A minibinder for a Halanaerobium GGDEF domain

The surface covered by this binder was largely helical, with charged side chains surrounding a hydrophobic patch formed partly by strands. It belonged to a GGDEF domain-containing protein from Halanaerobium polyolivorans. Every structure and binding effect we will discuss was computed, not observed in an experiment.

Here is the target: MANTNAALDRLYYQNELKYKSYHDGLTNLYNRRFFEEEMERLDVERQLPISIIMADLNGLKLINDNYGHEKGDEVLIKTAEILKKSLREEDIVARLGGDEFAILMPKTNKEQADRIIKRIKDKIDQITAKKALPISLALGTATKEKAVENIYEVLRKADNKMYQDKLSKNKKR

And here is the starting binder, 79 residues long: MTRREEIERNMAKLEWYITAFGRRYPEAAAYMDQEGPPPGYDPEEVLDPPDEFESEEEAAIFLRAAMAEYRRLKRLLAE

The predicted pose of the binder on its target:
Amino acid sequence: MANTNAALDRLYYQNELKYKSYHDGLTNLYNRRFFEEEMERLDVERQLPISIIMADLNGLKLINDNYGHEKGDEVLIKTAEILKKSLREEDIVARLGGDEFAILMPKTNKEQADRIIKRIKDKIDQITAKKALPISLALGTATKEKAVENIYEVLRKADNKMYQDKLSKNKKR
Amino acid sequence: MTRREEIERNMAKLEWYITAFGRRYPEAAAYMDQEGPPPGYDPEEVLDPPDEFESEEEAAIFLRAAMAEYRRLKRLLAE
């Protein structure tokens, strides 16, 4: 009995440490470590095409400077909720740090990824209108079609597209 | 995975870190090429950075190490 209880206590603590090692403490999304591990694990031919979405929260520094870090944290948490509700169970969403998020979507082509981006934008618009909280995301996507492509290069392509989206929002069109 | 494939994967991963952390810590990124690697840097640790650095100085140390390791791997591919 005592050995069984000690084994259960050890398993509980190991699972709790594993959870914390894989999740962002603020948003409870997966963290960078988990995202990269899953990206590498899923990078096999049977999972192709694999799409990645990079997201960056616009204006977080301004919100923190004007309203304090608690308001910035609220915006981050709300953004995480929107992303989770926009995705399928098999999709992986993570906060990579600061105001950056990443989404990994196995067996998802470019057109499907574009539709998911539109869904994310629509949910942001709905929630922002209801709460008068101006959440704005820069978004970029890239898709790995071929096994010879390097998944980290696909990640960088999505990041670059996200960055270009961020720059274009500072200019009226 | 062959040794070449492992080197190429690690180089791509380092390019990602340099890009991502370089954007987040622009002053650190501006100087990552001017100094050699920090003393005693561990090539394996540069492939497992924290999610965030506590300071621009810590990010600078990492970025110098990441660039140095990237260059080392690039030389290995050329041999």

Each variant carried one mutation in the binder and was compared with the parent sequence, meaning the best design up to that point.

Given p.Lys13Val, the model expected greatly diminished binding. Lys13, on the binder's first helix, had formed a salt bridge with target Glu40 and rested against target Tyr152. Valine is short and uncharged, so it probably could not fill that role. No reliable bound structure emerged, and the parent sequence stayed.

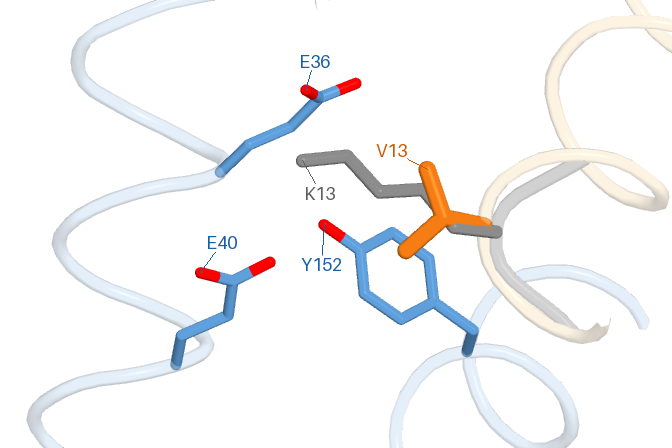
p.Lys13Val overlaid on the parent's pose near target Glu36, Glu40 and Tyr152, with the old side chain gray, the new one orange and target residues blue. Only one of the repeated predictions is pictured each time, with dashes for its possible hydrogen bonds; the text counts only contacts that most of the models share.

With p.Arg23Lys in place, predicted binding was far weaker than for the parent sequence. Arg23, on the same helix, had bridged target Glu100 and Asp159 while lying against Tyr163. Lysine kept the charge, yet the variant could not be placed with confidence and was dropped. Arginine's broad guanidinium group may have been needed to reach both acids.

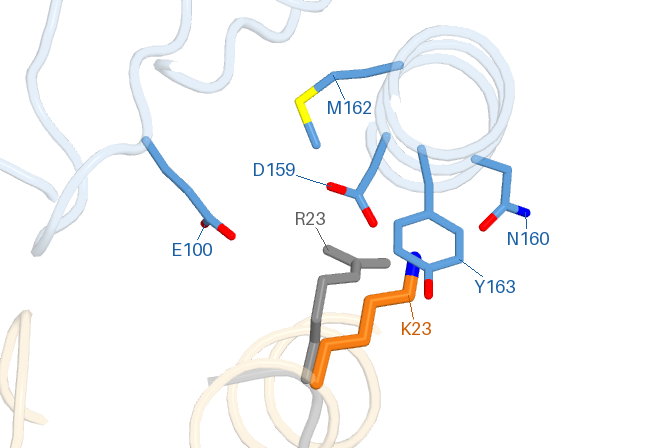
p.Arg23Lys overlaid on the parent's pose near target Glu100, Asp159 and Tyr163.

The mutation p.Trp16Phe was predicted to be favorable for binding. From the first helix, Trp16 had packed against target Met54, Leu96, Tyr152, Leu155, Arg156 and Asp159. Phenylalanine gave up Tyr152 and Arg156 but kept the rest. Meanwhile binder Ala12 settled against target Tyr152 and Glu153, although binder Glu15 also came near the like-charged Glu153. Perhaps the smaller ring let the helix sit more snugly. This became the parent sequence.

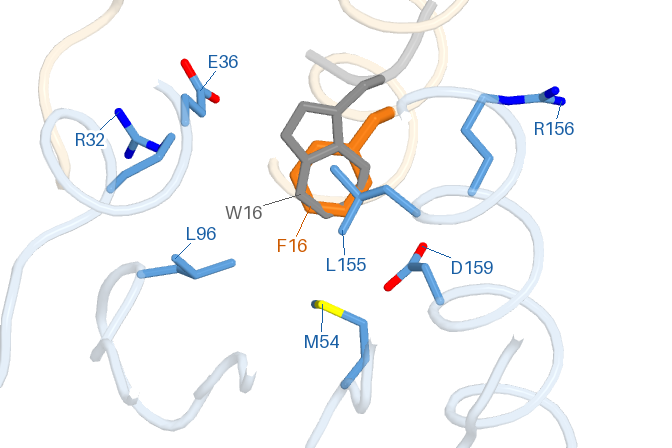
p.Trp16Phe among target Met54, Leu96, Leu155, Arg156 and Asp159.

As for p.Glu15Lys, the binder ended up binding much worse in the model. Glu15, despite its acidic neighbor on the target, had packed against target Arg156 and formed a salt bridge with it. Reversing the charge presumably turned that attraction into repulsion, though the pose was too uncertain to show it. Glu15 stayed.

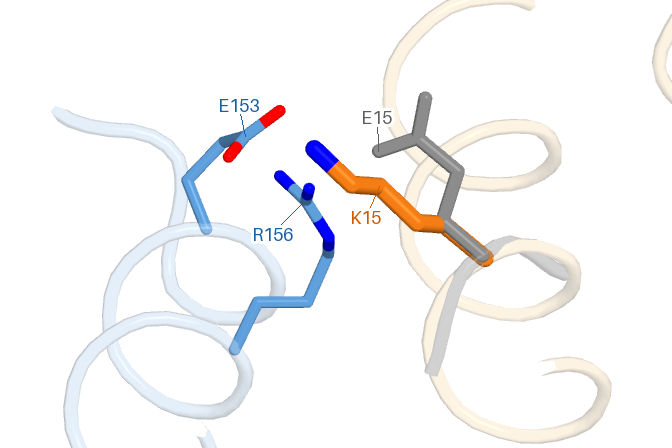
p.Glu15Lys overlaid on the parent's pose beside target Glu153 and Arg156.

Checked in silico, p.Tyr17His looked like an upgrade. Tyr17, in the first helix, had both packed against and hydrogen-bonded to target Glu36, and histidine kept the hydrogen bond. Binder Phe16 gained contact with target Arg156, while binder Arg24 lost a salt bridge to target Glu100 and binder Glu52 lost a hydrogen bond to the backbone of target Gly98. These mixed changes did not clearly explain the gain. His17 joined Phe16 in the parent sequence.

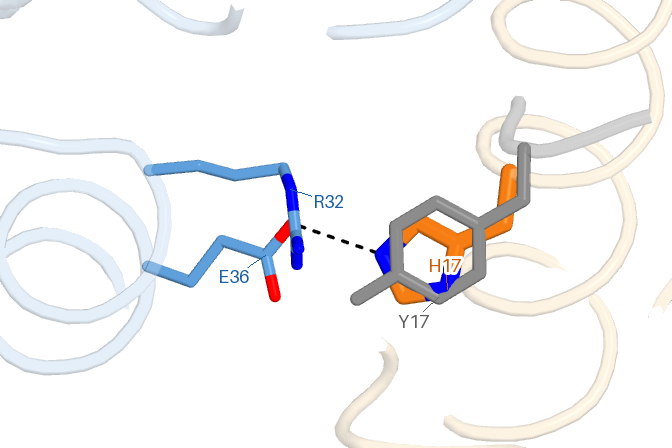
p.Tyr17His beside target Arg32 and Glu36.

The mutation p.Arg9Ser was expected to lower affinity sharply. Arg9, early in the first helix, had lain against target Glu40 and Tyr152. Serine only grazed target Asn150, and the backbone of binder Glu8 lost its hydrogen bond to that residue. The shorter side chain probably left this end of the helix less well supported, and it was not kept.

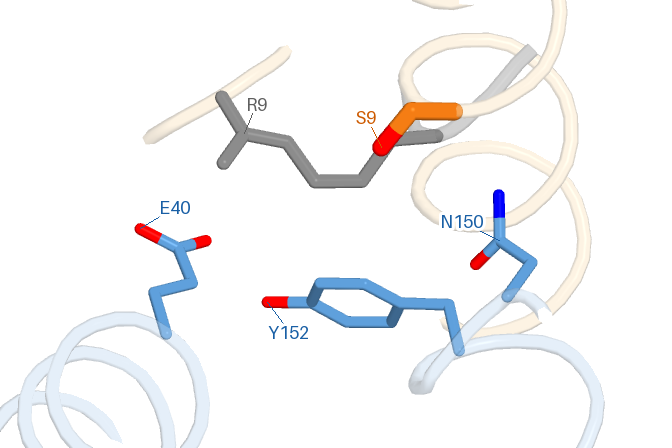
p.Arg9Ser near target Glu40, Asn150 and Tyr152.

Given p.Asp51Phe, the model expected severely diminished binding. Asp51, in a binder loop, had formed a salt bridge with target Arg32. Phenylalanine offered bulk and no polar group, which may have suited this spot poorly. The variant had no dependable pose and was set aside.

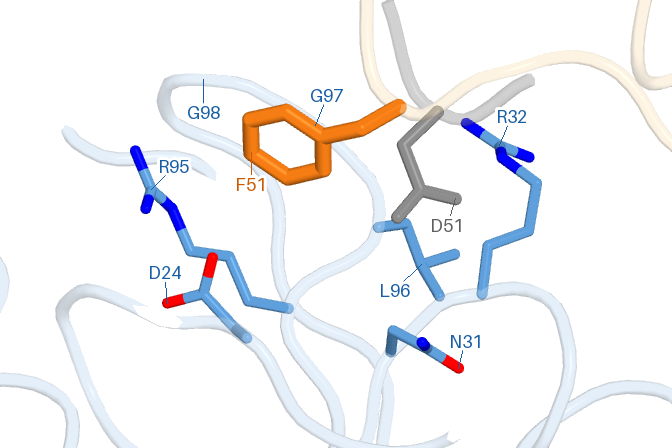
p.Asp51Phe near target Asn31, Arg32, Leu96 and Gly97.

With p.Asp51Arg in place, predicted binding was far weaker than for the parent sequence. The loop's salt bridge partner for target Arg32 had been replaced by a long side chain of the same charge as Arg32. Repulsion or crowding was plausible, but the placement was again uncertain. The parent sequence stood.

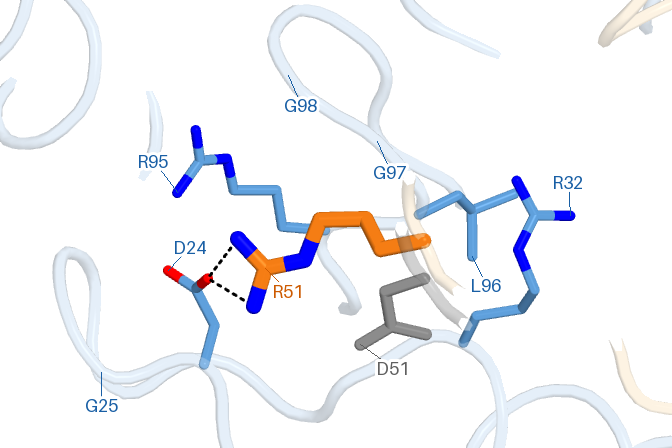
p.Asp51Arg near target Arg32, Arg95, Leu96 and Gly97.

The mutation p.Ala30Glu was roughly neutral for predicted binding. Neither alanine nor glutamate at this position in the binder's second helix made lasting contact with the target, so the added charge probably had little to act on. It was not carried forward.

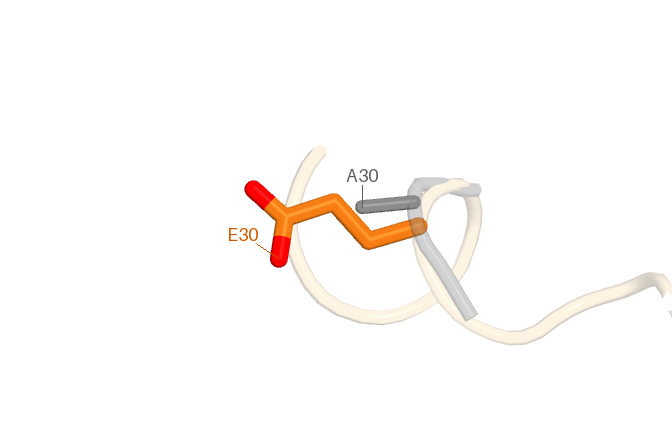
p.Ala30Glu, with no target residue close enough to draw.

As for p.Asp51Thr, the modelled binder ended up binding far worse. In place of the loop's salt bridge to target Arg32, threonine merely brushed target Asn31, Arg32, Leu96 and Gly97. Being small and polar was apparently not enough, perhaps because its branched side chain lacked the right reach. The mutation was dropped.

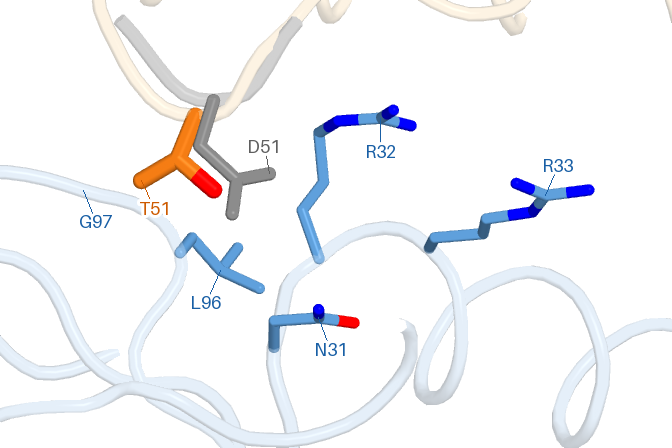
p.Asp51Thr near target Asn31, Arg32, Arg33, Leu96 and Gly97.

Checked in silico, p.Asp51Asn looked like an upgrade. The salt bridge to target Arg32 disappeared, but asparagine packed against target Asn31 and hydrogen-bonded to the backbone of Arg32 and Arg33. Asparagine has nearly the shape of aspartate, unlike phenylalanine, arginine or threonine, so shape and hydrogen bonding seemed to matter more here than negative charge. Asn51 entered the parent sequence.

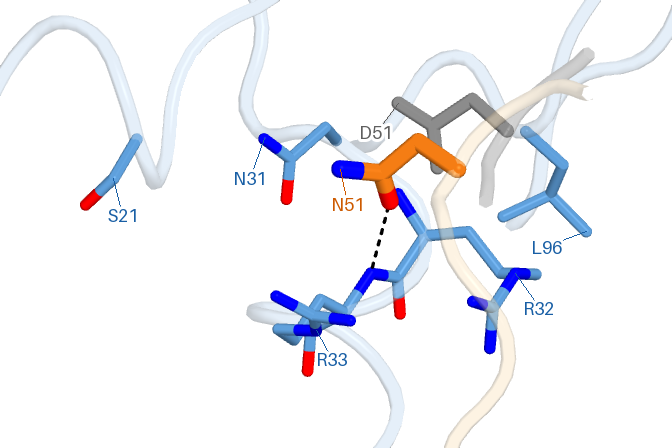
p.Asp51Asn beside target Asn31, Arg32 and Arg33.

The mutation p.Ala12His was expected to lower affinity substantially. Ala12, in the first helix, had fitted against target Tyr152 and Glu153. Histidine touched both and added target Asn150, but binder Glu8 lost its backbone hydrogen bond to Asn150, binder His17 its packing against target Glu36, and binder Arg24 its contact with target Gly97. Losses spread along the helix suggested that the larger ring had wedged it out of position. Ala12 stayed.

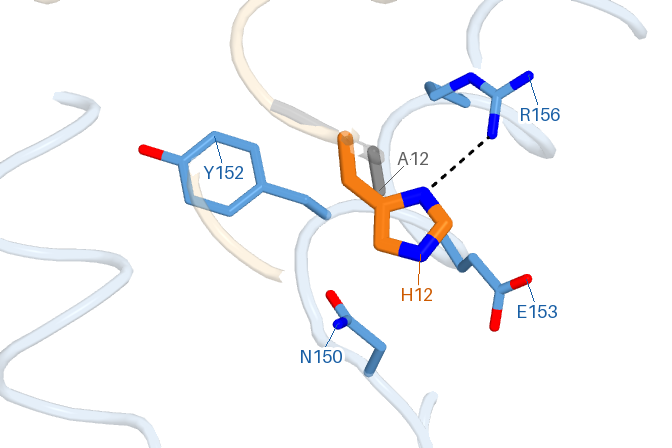
p.Ala12His near target Asn150, Tyr152, Glu153 and Arg156.

Given p.Phe16Tyr, the model expected diminished binding. Tyrosine packed against the same target residues as phenylalanine: Met54, Leu155, Arg156 and Asp159. Binder Arg9 picked up contact with target Glu40 and Tyr152, and binder Lys13 gained a salt bridge to target Glu36. In the binder's loop, however, Pro49 and Pro50 lost backbone hydrogen bonds to target Arg32, and Asn51 lost its packing against target Asn31. The added hydroxyl may have shifted the binder at the loop's expense, and Phe16 was retained.

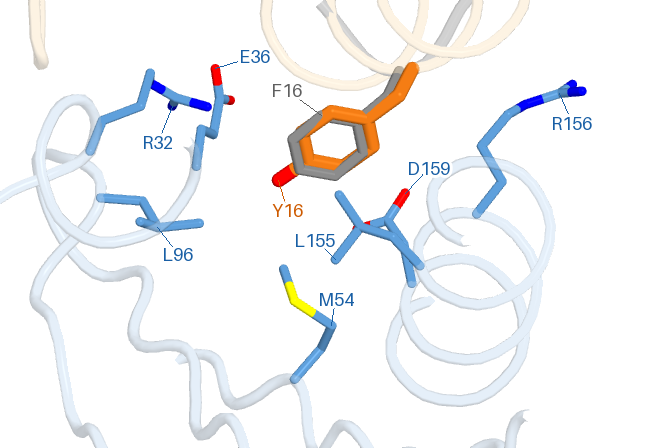
p.Phe16Tyr among target Met54, Leu155, Arg156 and Asp159.

With p.Asp42Thr in place, predicted binding was about the same as for the parent sequence. This loop position had no persistent contact with the target before or after, which likely explained the indifference. The parent sequence was unchanged.

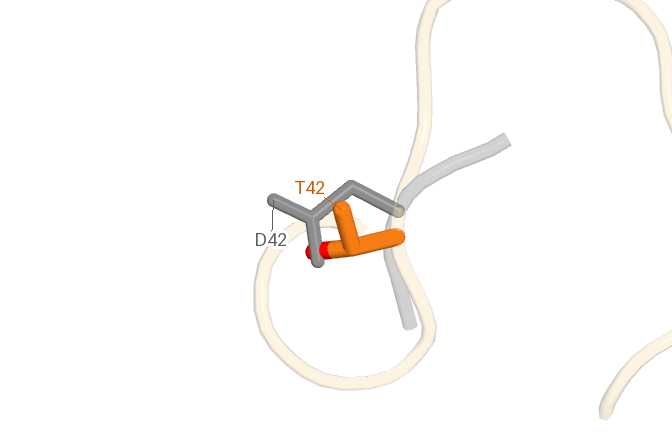
p.Asp42Thr, with no target residue close enough to draw.

The mutation p.Arg23Glu was predicted to be highly unfavorable for binding. It put an acid where arginine had paired with target Glu100 and Asp159 and leaned on Tyr163. No trustworthy pose was found, and the mutation was not kept. Repulsion was a likely contributor, although the lysine variant suggested that more than charge was involved.

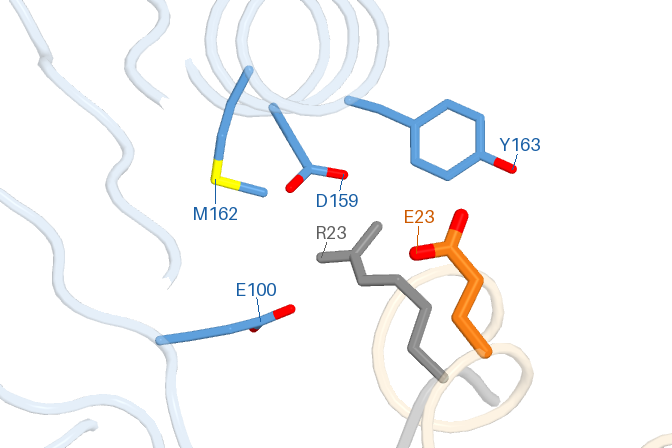
p.Arg23Glu overlaid on the parent's pose near target Glu100, Asp159 and Tyr163.

The best design overall carried p.Trp16Phe, p.Tyr17His and p.Asp51Asn. It was predicted to bind far better than the starting binder, with a confidently modelled interface.

Here is its sequence: MTRREEIERNMAKLEFHITAFGRRYPEAAAYMDQEGPPPGYDPEEVLDPPNEFESEEEAAIFLRAAMAEYRRLKRLLAE

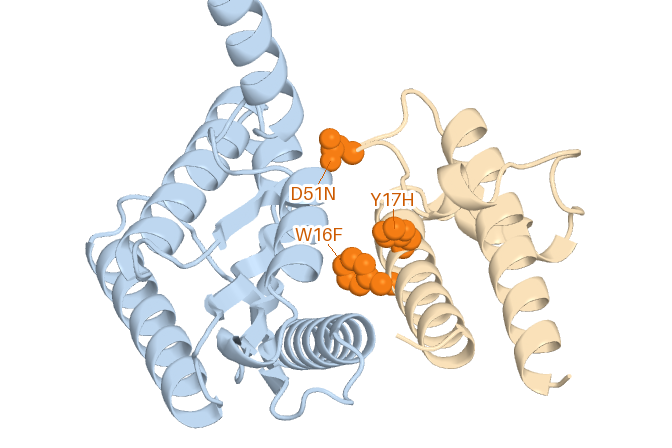
The final complex, with the target pale blue, the binder pale orange and the side chains that differ from the start as orange spheres.

So what did this target want? The predictions favored a binder helix carrying phenylalanine at position 16, rather than the larger tryptophan or tyrosine, against target Met54 and Leu155. Around it, they favored a small residue at 12 against target Tyr152 and Glu153, and histidine at 17 to hydrogen-bond with target Glu36. Matched charges flanked this core: binder Lys13 for target Glu40, binder Glu15 for target Arg156, and binder Arg23 for target Glu100 and Asp159. In the binder's loop, they favored asparagine at 51, which joined the backbone of Pro49 and Pro50 in holding the target around Arg32 and Arg33.

The predictions argued against shortening binder Arg9 or Lys13, adding bulk at 12, reversing the charge at 15 or 23, and even exchanging Arg23 for lysine. At 51, they disfavored large or branched side chains. The mutations tried at 30 and 42, away from the interface, made little predicted difference.